# Substitutions in a nanobody modelled against a response regulator receiver protein

The target is a response regulator receiver protein from Bacteroidota.

Target sequence: MIKSNPKIFIVDDELLLSEMLTDYLKDQYEGFQIQSFSTGEACLQSLGEQPDVVVLDYYLNSKERDAANGIDILKQIKKRKRALPVIMLSSQESYGTAAQTIMYGAVHYVIKGQDAFKEIFELIKANV

Starting nanobody (VHH), numbered sequentially along the chain: EVQLVESGGRLVRTGGSLRLSCAASGFTFSDYLMGWFRQAPGKEREVVAAILHDGKTTTHASFVKGRFTISRDNAKNTVYLQMNSLKPEDTAVYYCAAALNVKGFRSRDFDYWGQGTQVTVSS

All structures and outcomes described here are computed predictions, and none has been verified by measurement.

(1) Bearing the substitution N to F at position 101, the binder is predicted to bind less strongly than the reference, meaning the best design so far, here the starting nanobody. N101 in CDR3 rests against G113 in a target loop. The mutant cannot be placed on the target with confidence, possibly because a phenyl ring is too bulky so near the target's backbone.

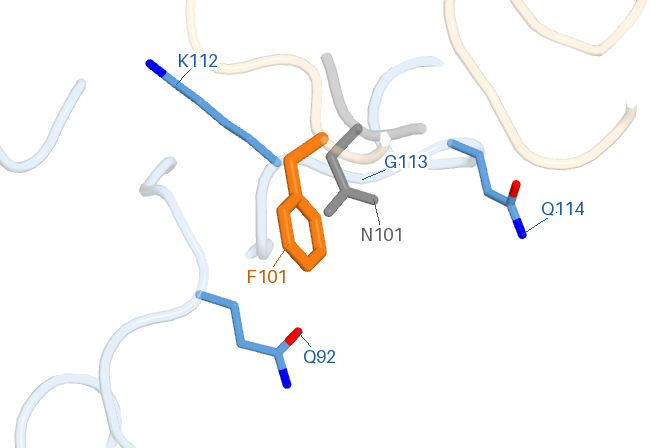
N to F at binder position 101, with the old side chain in gray, the new one in orange, and target residues Q92, K112, G113 and Q114 in blue. In every panel, a dashed line is a polar contact in that particular model; a bond that most other predictions lack is treated as absent in the text.

(2) For the binder carrying H to W at position 53, predicted association with the target is disfavored relative to the reference. H53 in CDR2 lies against target Q114, whereas the mutant has no reliable binding geometry. The larger, less polar indole may fit poorly beside this loop.

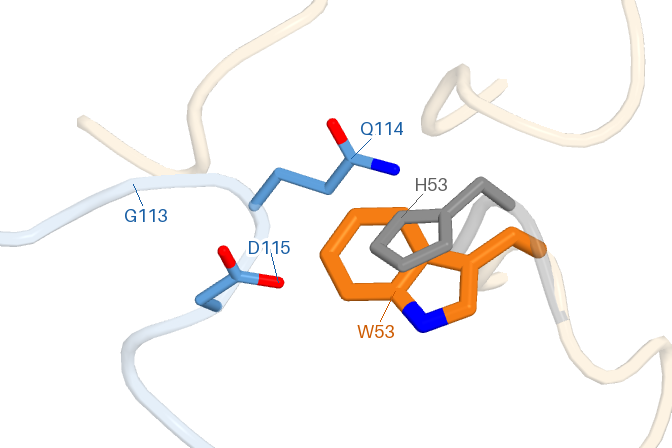
H to W at binder position 53, shown with target G113, Q114 and D115.

(3) With R to S at position 108, predicted affinity registers as about level, and the reference is retained. R108 in CDR3 only grazes target S62, and serine makes no lasting contact. The long, positively charged side chain therefore seems to contribute little here.

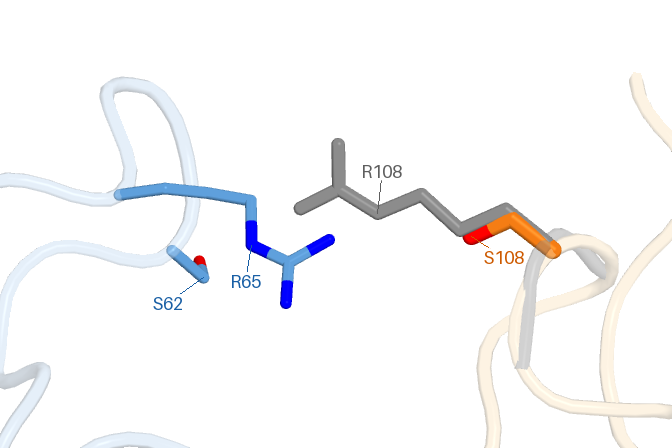
R to S at binder position 108, shown with target S62 and R65.

(4) In the mutant with R to A at position 106, modelled target binding is diminished. R106 in CDR3 forms a salt bridge with E14 in a target loop. Alanine has neither the charge nor the reach for that pairing, which plausibly explains the decline, although the mutant's position on the target is uncertain.

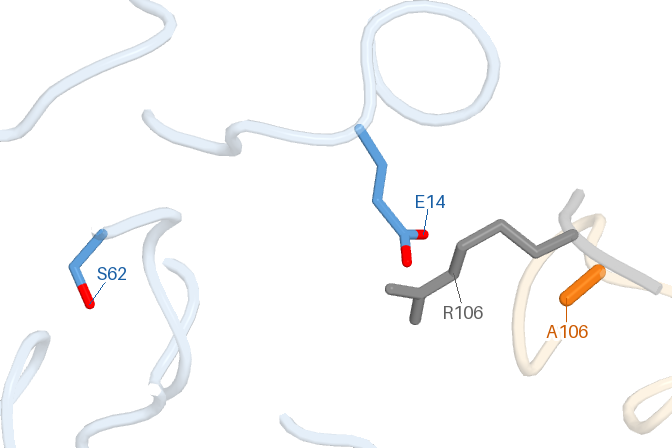
R to A at binder position 106, shown with target E14 and S62.

(5) The model estimates that D to F at position 31 weakens binding. D31 in CDR1 makes only marginal contact with target Q114, and the mutant yields no dependable complex. An aromatic ring may suit this polar edge less well than aspartate, but so faint a contact does not settle the cause.

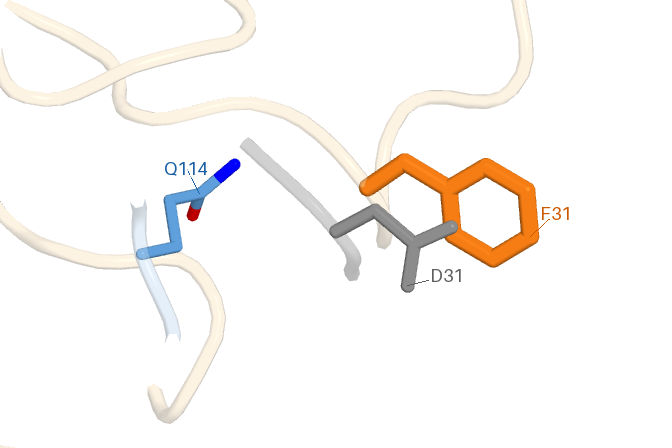
D to F at binder position 31, shown with target Q114.

(6) Changing N to S at position 101 is expected to make the binder bind worse. Asparagine sits against target G113, while the serine mutant lacks a well-defined placement. Since a small polar residue and a large aromatic one both fall short, excess bulk cannot be the whole explanation. The site may depend on the particular length and amide group of asparagine.

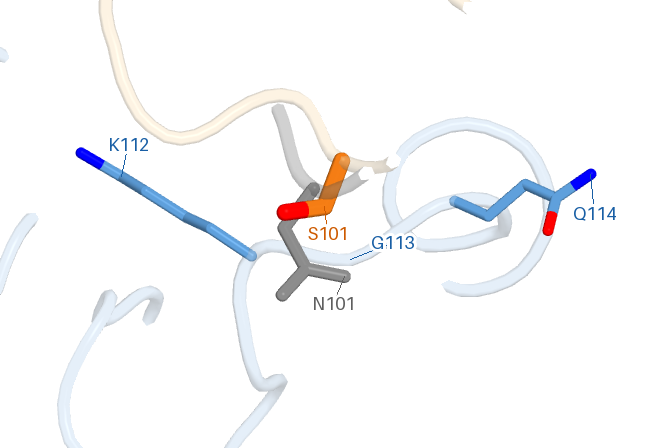
N to S at binder position 101, shown with target K112, G113 and Q114.

(7) Bearing T to S at position 58, the binder is predicted to hold the target less strongly. T58 in CDR2 lightly brushes M20 and D23 on a target helix, and the mutant's binding mode is unresolved. Serine keeps the hydroxyl but lacks the methyl branch, which may help shape the local backbone. The contacts alone do not explain the loss.

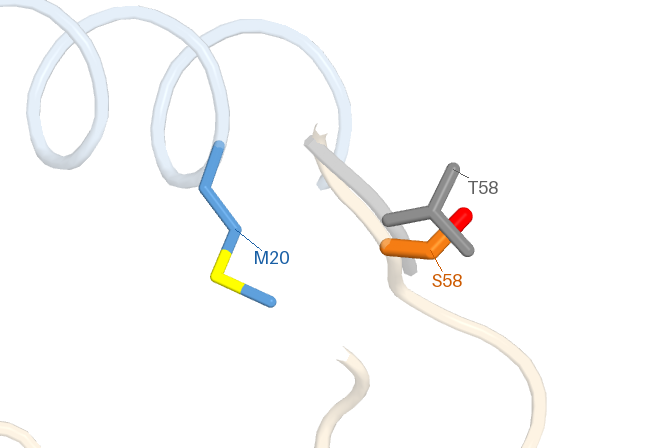
T to S at binder position 58, shown with target M20.

(8) For the binder carrying T to M at position 57, computed association is less favorable than for the reference. T57 in CDR2 nestles against target M20 and Y24, one helical turn apart. No trustworthy arrangement emerges with methionine, suggesting that a compact side chain fits this surface better than a long, flexible one.

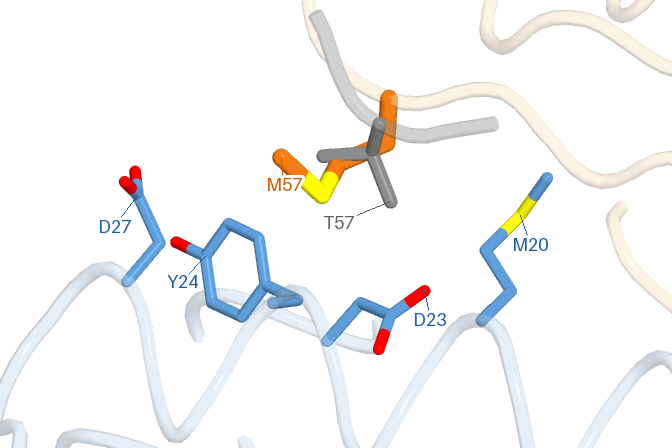
T to M at binder position 57, shown with target M20, D23, Y24 and D27.

(9) With L to Y at position 100, predicted affinity goes up, and the mutant becomes the reference. L100 in CDR3 only skims target G113 and Q114, whereas Y100 lies against Q114 and hydrogen-bonds to it. Tyrosine offers a flat ring and a polar tip, both of which probably suit a glutamine neighbor better than leucine does.

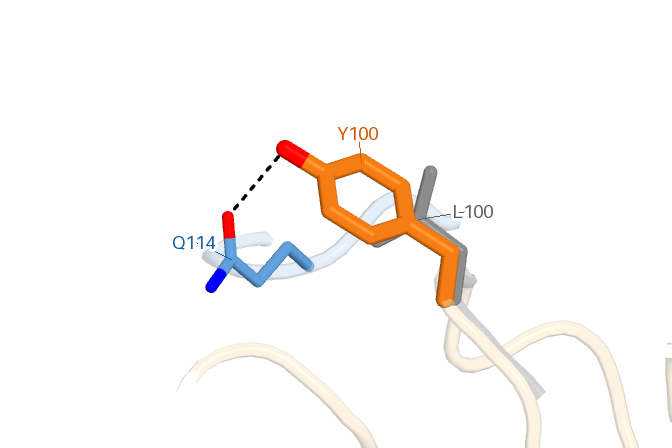
L to Y at binder position 100, shown with target Q114.

(10) In the mutant with D to N at position 54, modelled binding is greatly enhanced, and the substitution joins Y100 in the reference. Both residues at this CDR2 position make only glancing contact with target Y24. Nearby, binder T57 gains contact with target D23, and binder T58 forms a backbone hydrogen bond to it, while binder Y100 loses its hydrogen bond to target Q114. Removing a negative charge may let CDR2 settle closer to a helix that carries the acidic D23 and D27.

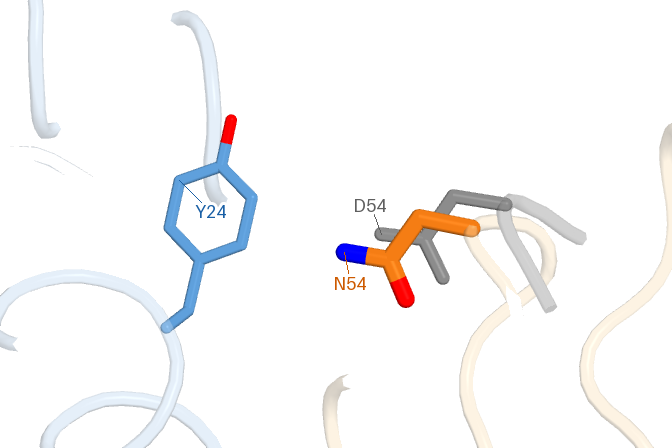
D to N at binder position 54, shown with target Y24.

(11) The model estimates that Y to L at position 100, a reversal made with N54 in place, sharply reduces binding. Tyrosine's close contact with target Q114 dwindles to a light touch. Binder D31 also loses a backbone hydrogen bond to Q114, and binder V102 loses its main-chain pairing with target G113. Y100 is kept, and its ring appears to steady this part of the interface even without a hydrogen bond of its own.

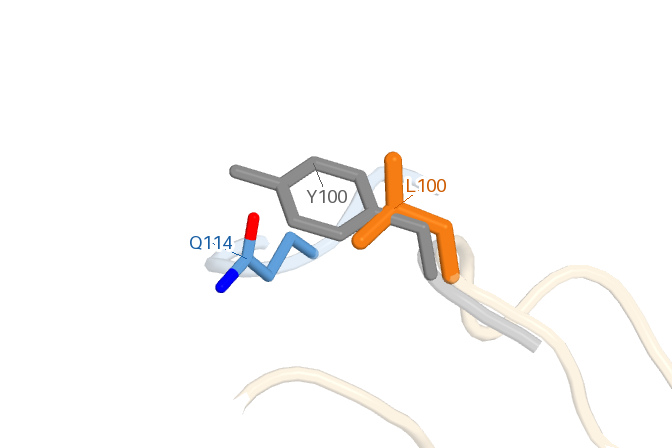
Y to L at binder position 100, shown with target Q114.

(12) Changing F to L at position 105 is expected to make the binder bind better, and this mutant is carried forward as the reference. F105 in CDR3 contacts target L16, L17 and M20. L105 retains only L16 among these but adds a backbone hydrogen bond to target E14. Binder K103 regains the backbone hydrogen bond to target K112 seen in the starting design, and binder R106 gains a salt bridge with target D13. The smaller hydrophobic side chain may allow CDR3 to seat in a way that favors these polar contacts.

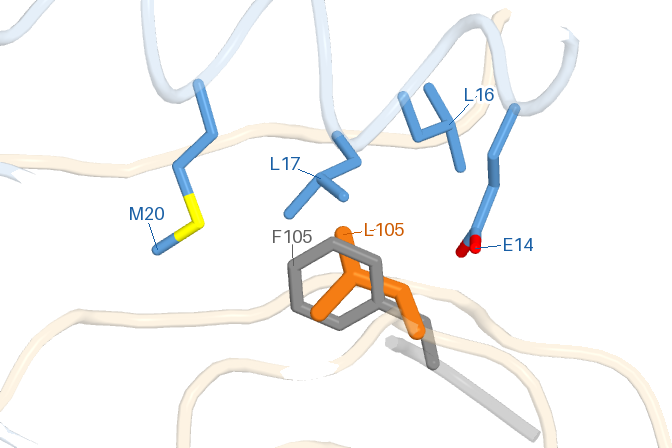
F to L at binder position 105, shown with target E14, L16, L17 and M20.

(13) Bearing V to K at position 102, the binder is predicted to bind far less strongly, so valine stays. V102 in CDR3 rests on target F117 and pairs backbone to backbone with target G113. Lysine still touches F117, but shifts the pairing to target K112 and hydrogen-bonds to the backbone of target Q114. Binder L52, Y100 and L105 also gain interactions with target F117, Q114 and L17, respectively. These additions may be outweighed by the altered backbone pairing or by the cost of placing a charge beside a hydrophobic ring.

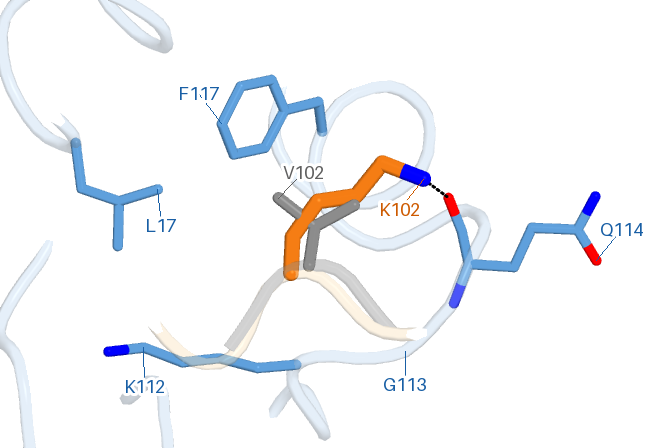
V to K at binder position 102, shown with target L17, K112, G113, Q114 and F117.

(14) For the binder carrying L to H at position 105, predicted association is strongly disfavored relative to the reference. Leucine leans on target L16 and makes a backbone hydrogen bond to target E14, whereas the histidine mutant finds no convincing placement. Leucine and phenylalanine both meet a nonpolar stretch of the target helix, for which a polar imidazole is probably a poor match.

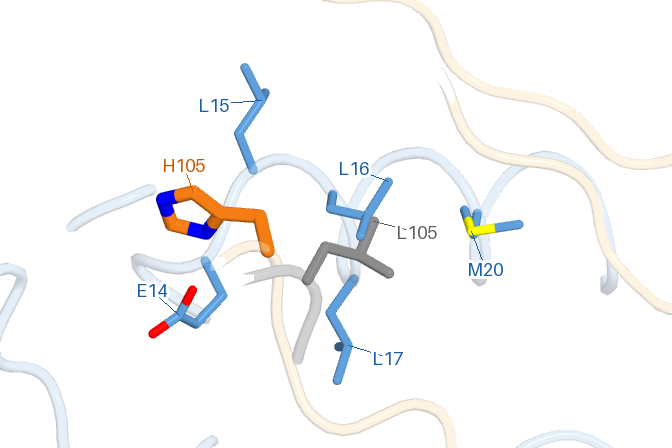
L to H at binder position 105, shown with target E14, L15, L16, L17 and M20.

(15) With L to W at position 33, predicted affinity drops steeply, and the reference stands. L33 in CDR1 contacts target M20. Tryptophan keeps that contact and also reaches target F117, while binder Y100 recovers its hydrogen bond to target Q114. These gains do not account for the decline, though the large indole may crowd the space between the binder's loops and the target.

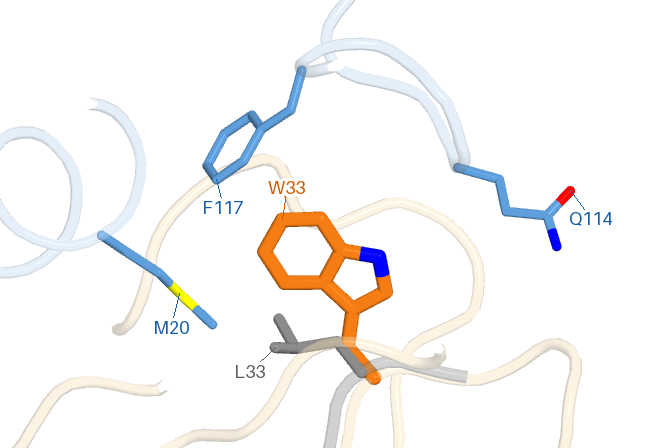
L to W at binder position 33, shown with target M20, Q114 and F117.

The best design in the series is mutant 12, which combines D to N at position 54, L to Y at position 100 and F to L at position 105. It is predicted to bind far better than the starting nanobody, and its interface is modelled with confidence.

Final sequence: EVQLVESGGRLVRTGGSLRLSCAASGFTFSDYLMGWFRQAPGKEREVVAAILHNGKTTTHASFVKGRFTISRDNAKNTVYLQMNSLKPEDTAVYYCAAAYNVKGLRSRDFDYWGQGTQVTVSS

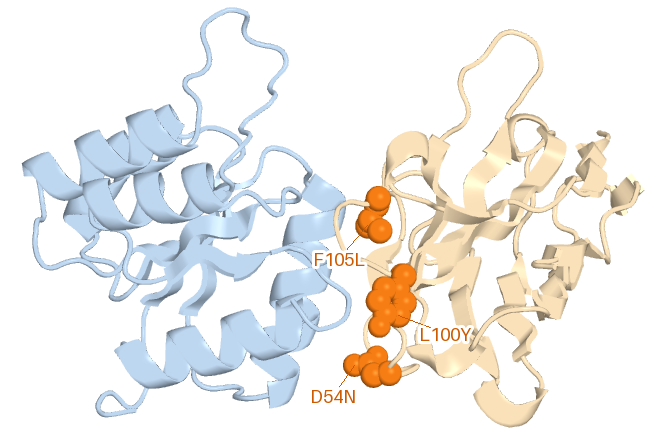
The whole final complex, with the target in pale blue, the binder in pale orange, and the side chains that differ from the start as orange spheres.

Along the target helix from L16 to D27, the predictions favor compact or medium-sized uncharged side chains, flanked by positive charges. Binder L33, T57 and T59 meet target M20, binder L52 meets target Y24, and binder K56 and K65 form salt bridges with target D27 and E19, respectively. Threonine is preferred to the alternatives tried at binder positions 57 and 58, and neutral asparagine is strongly preferred to aspartate at 54. Position 105 does best with leucine, and the adjacent R106 supplies a long, positive side chain for the target's acidic D13 and E14.

At the target loop from K112 to Q114 and the nearby F117, the predictions favor tyrosine at binder position 100, asparagine at 101 and a small hydrophobic valine at 102, with backbone hydrogen bonds from binder D31, V102 and K103. They argue against larger aromatic residues at binder positions 31, 33, 53 and 101, and against serine at 101, lysine at 102, histidine at 105 or alanine at 106. Side chains matched in size and polarity appear to serve this target better than those that simply add contacts.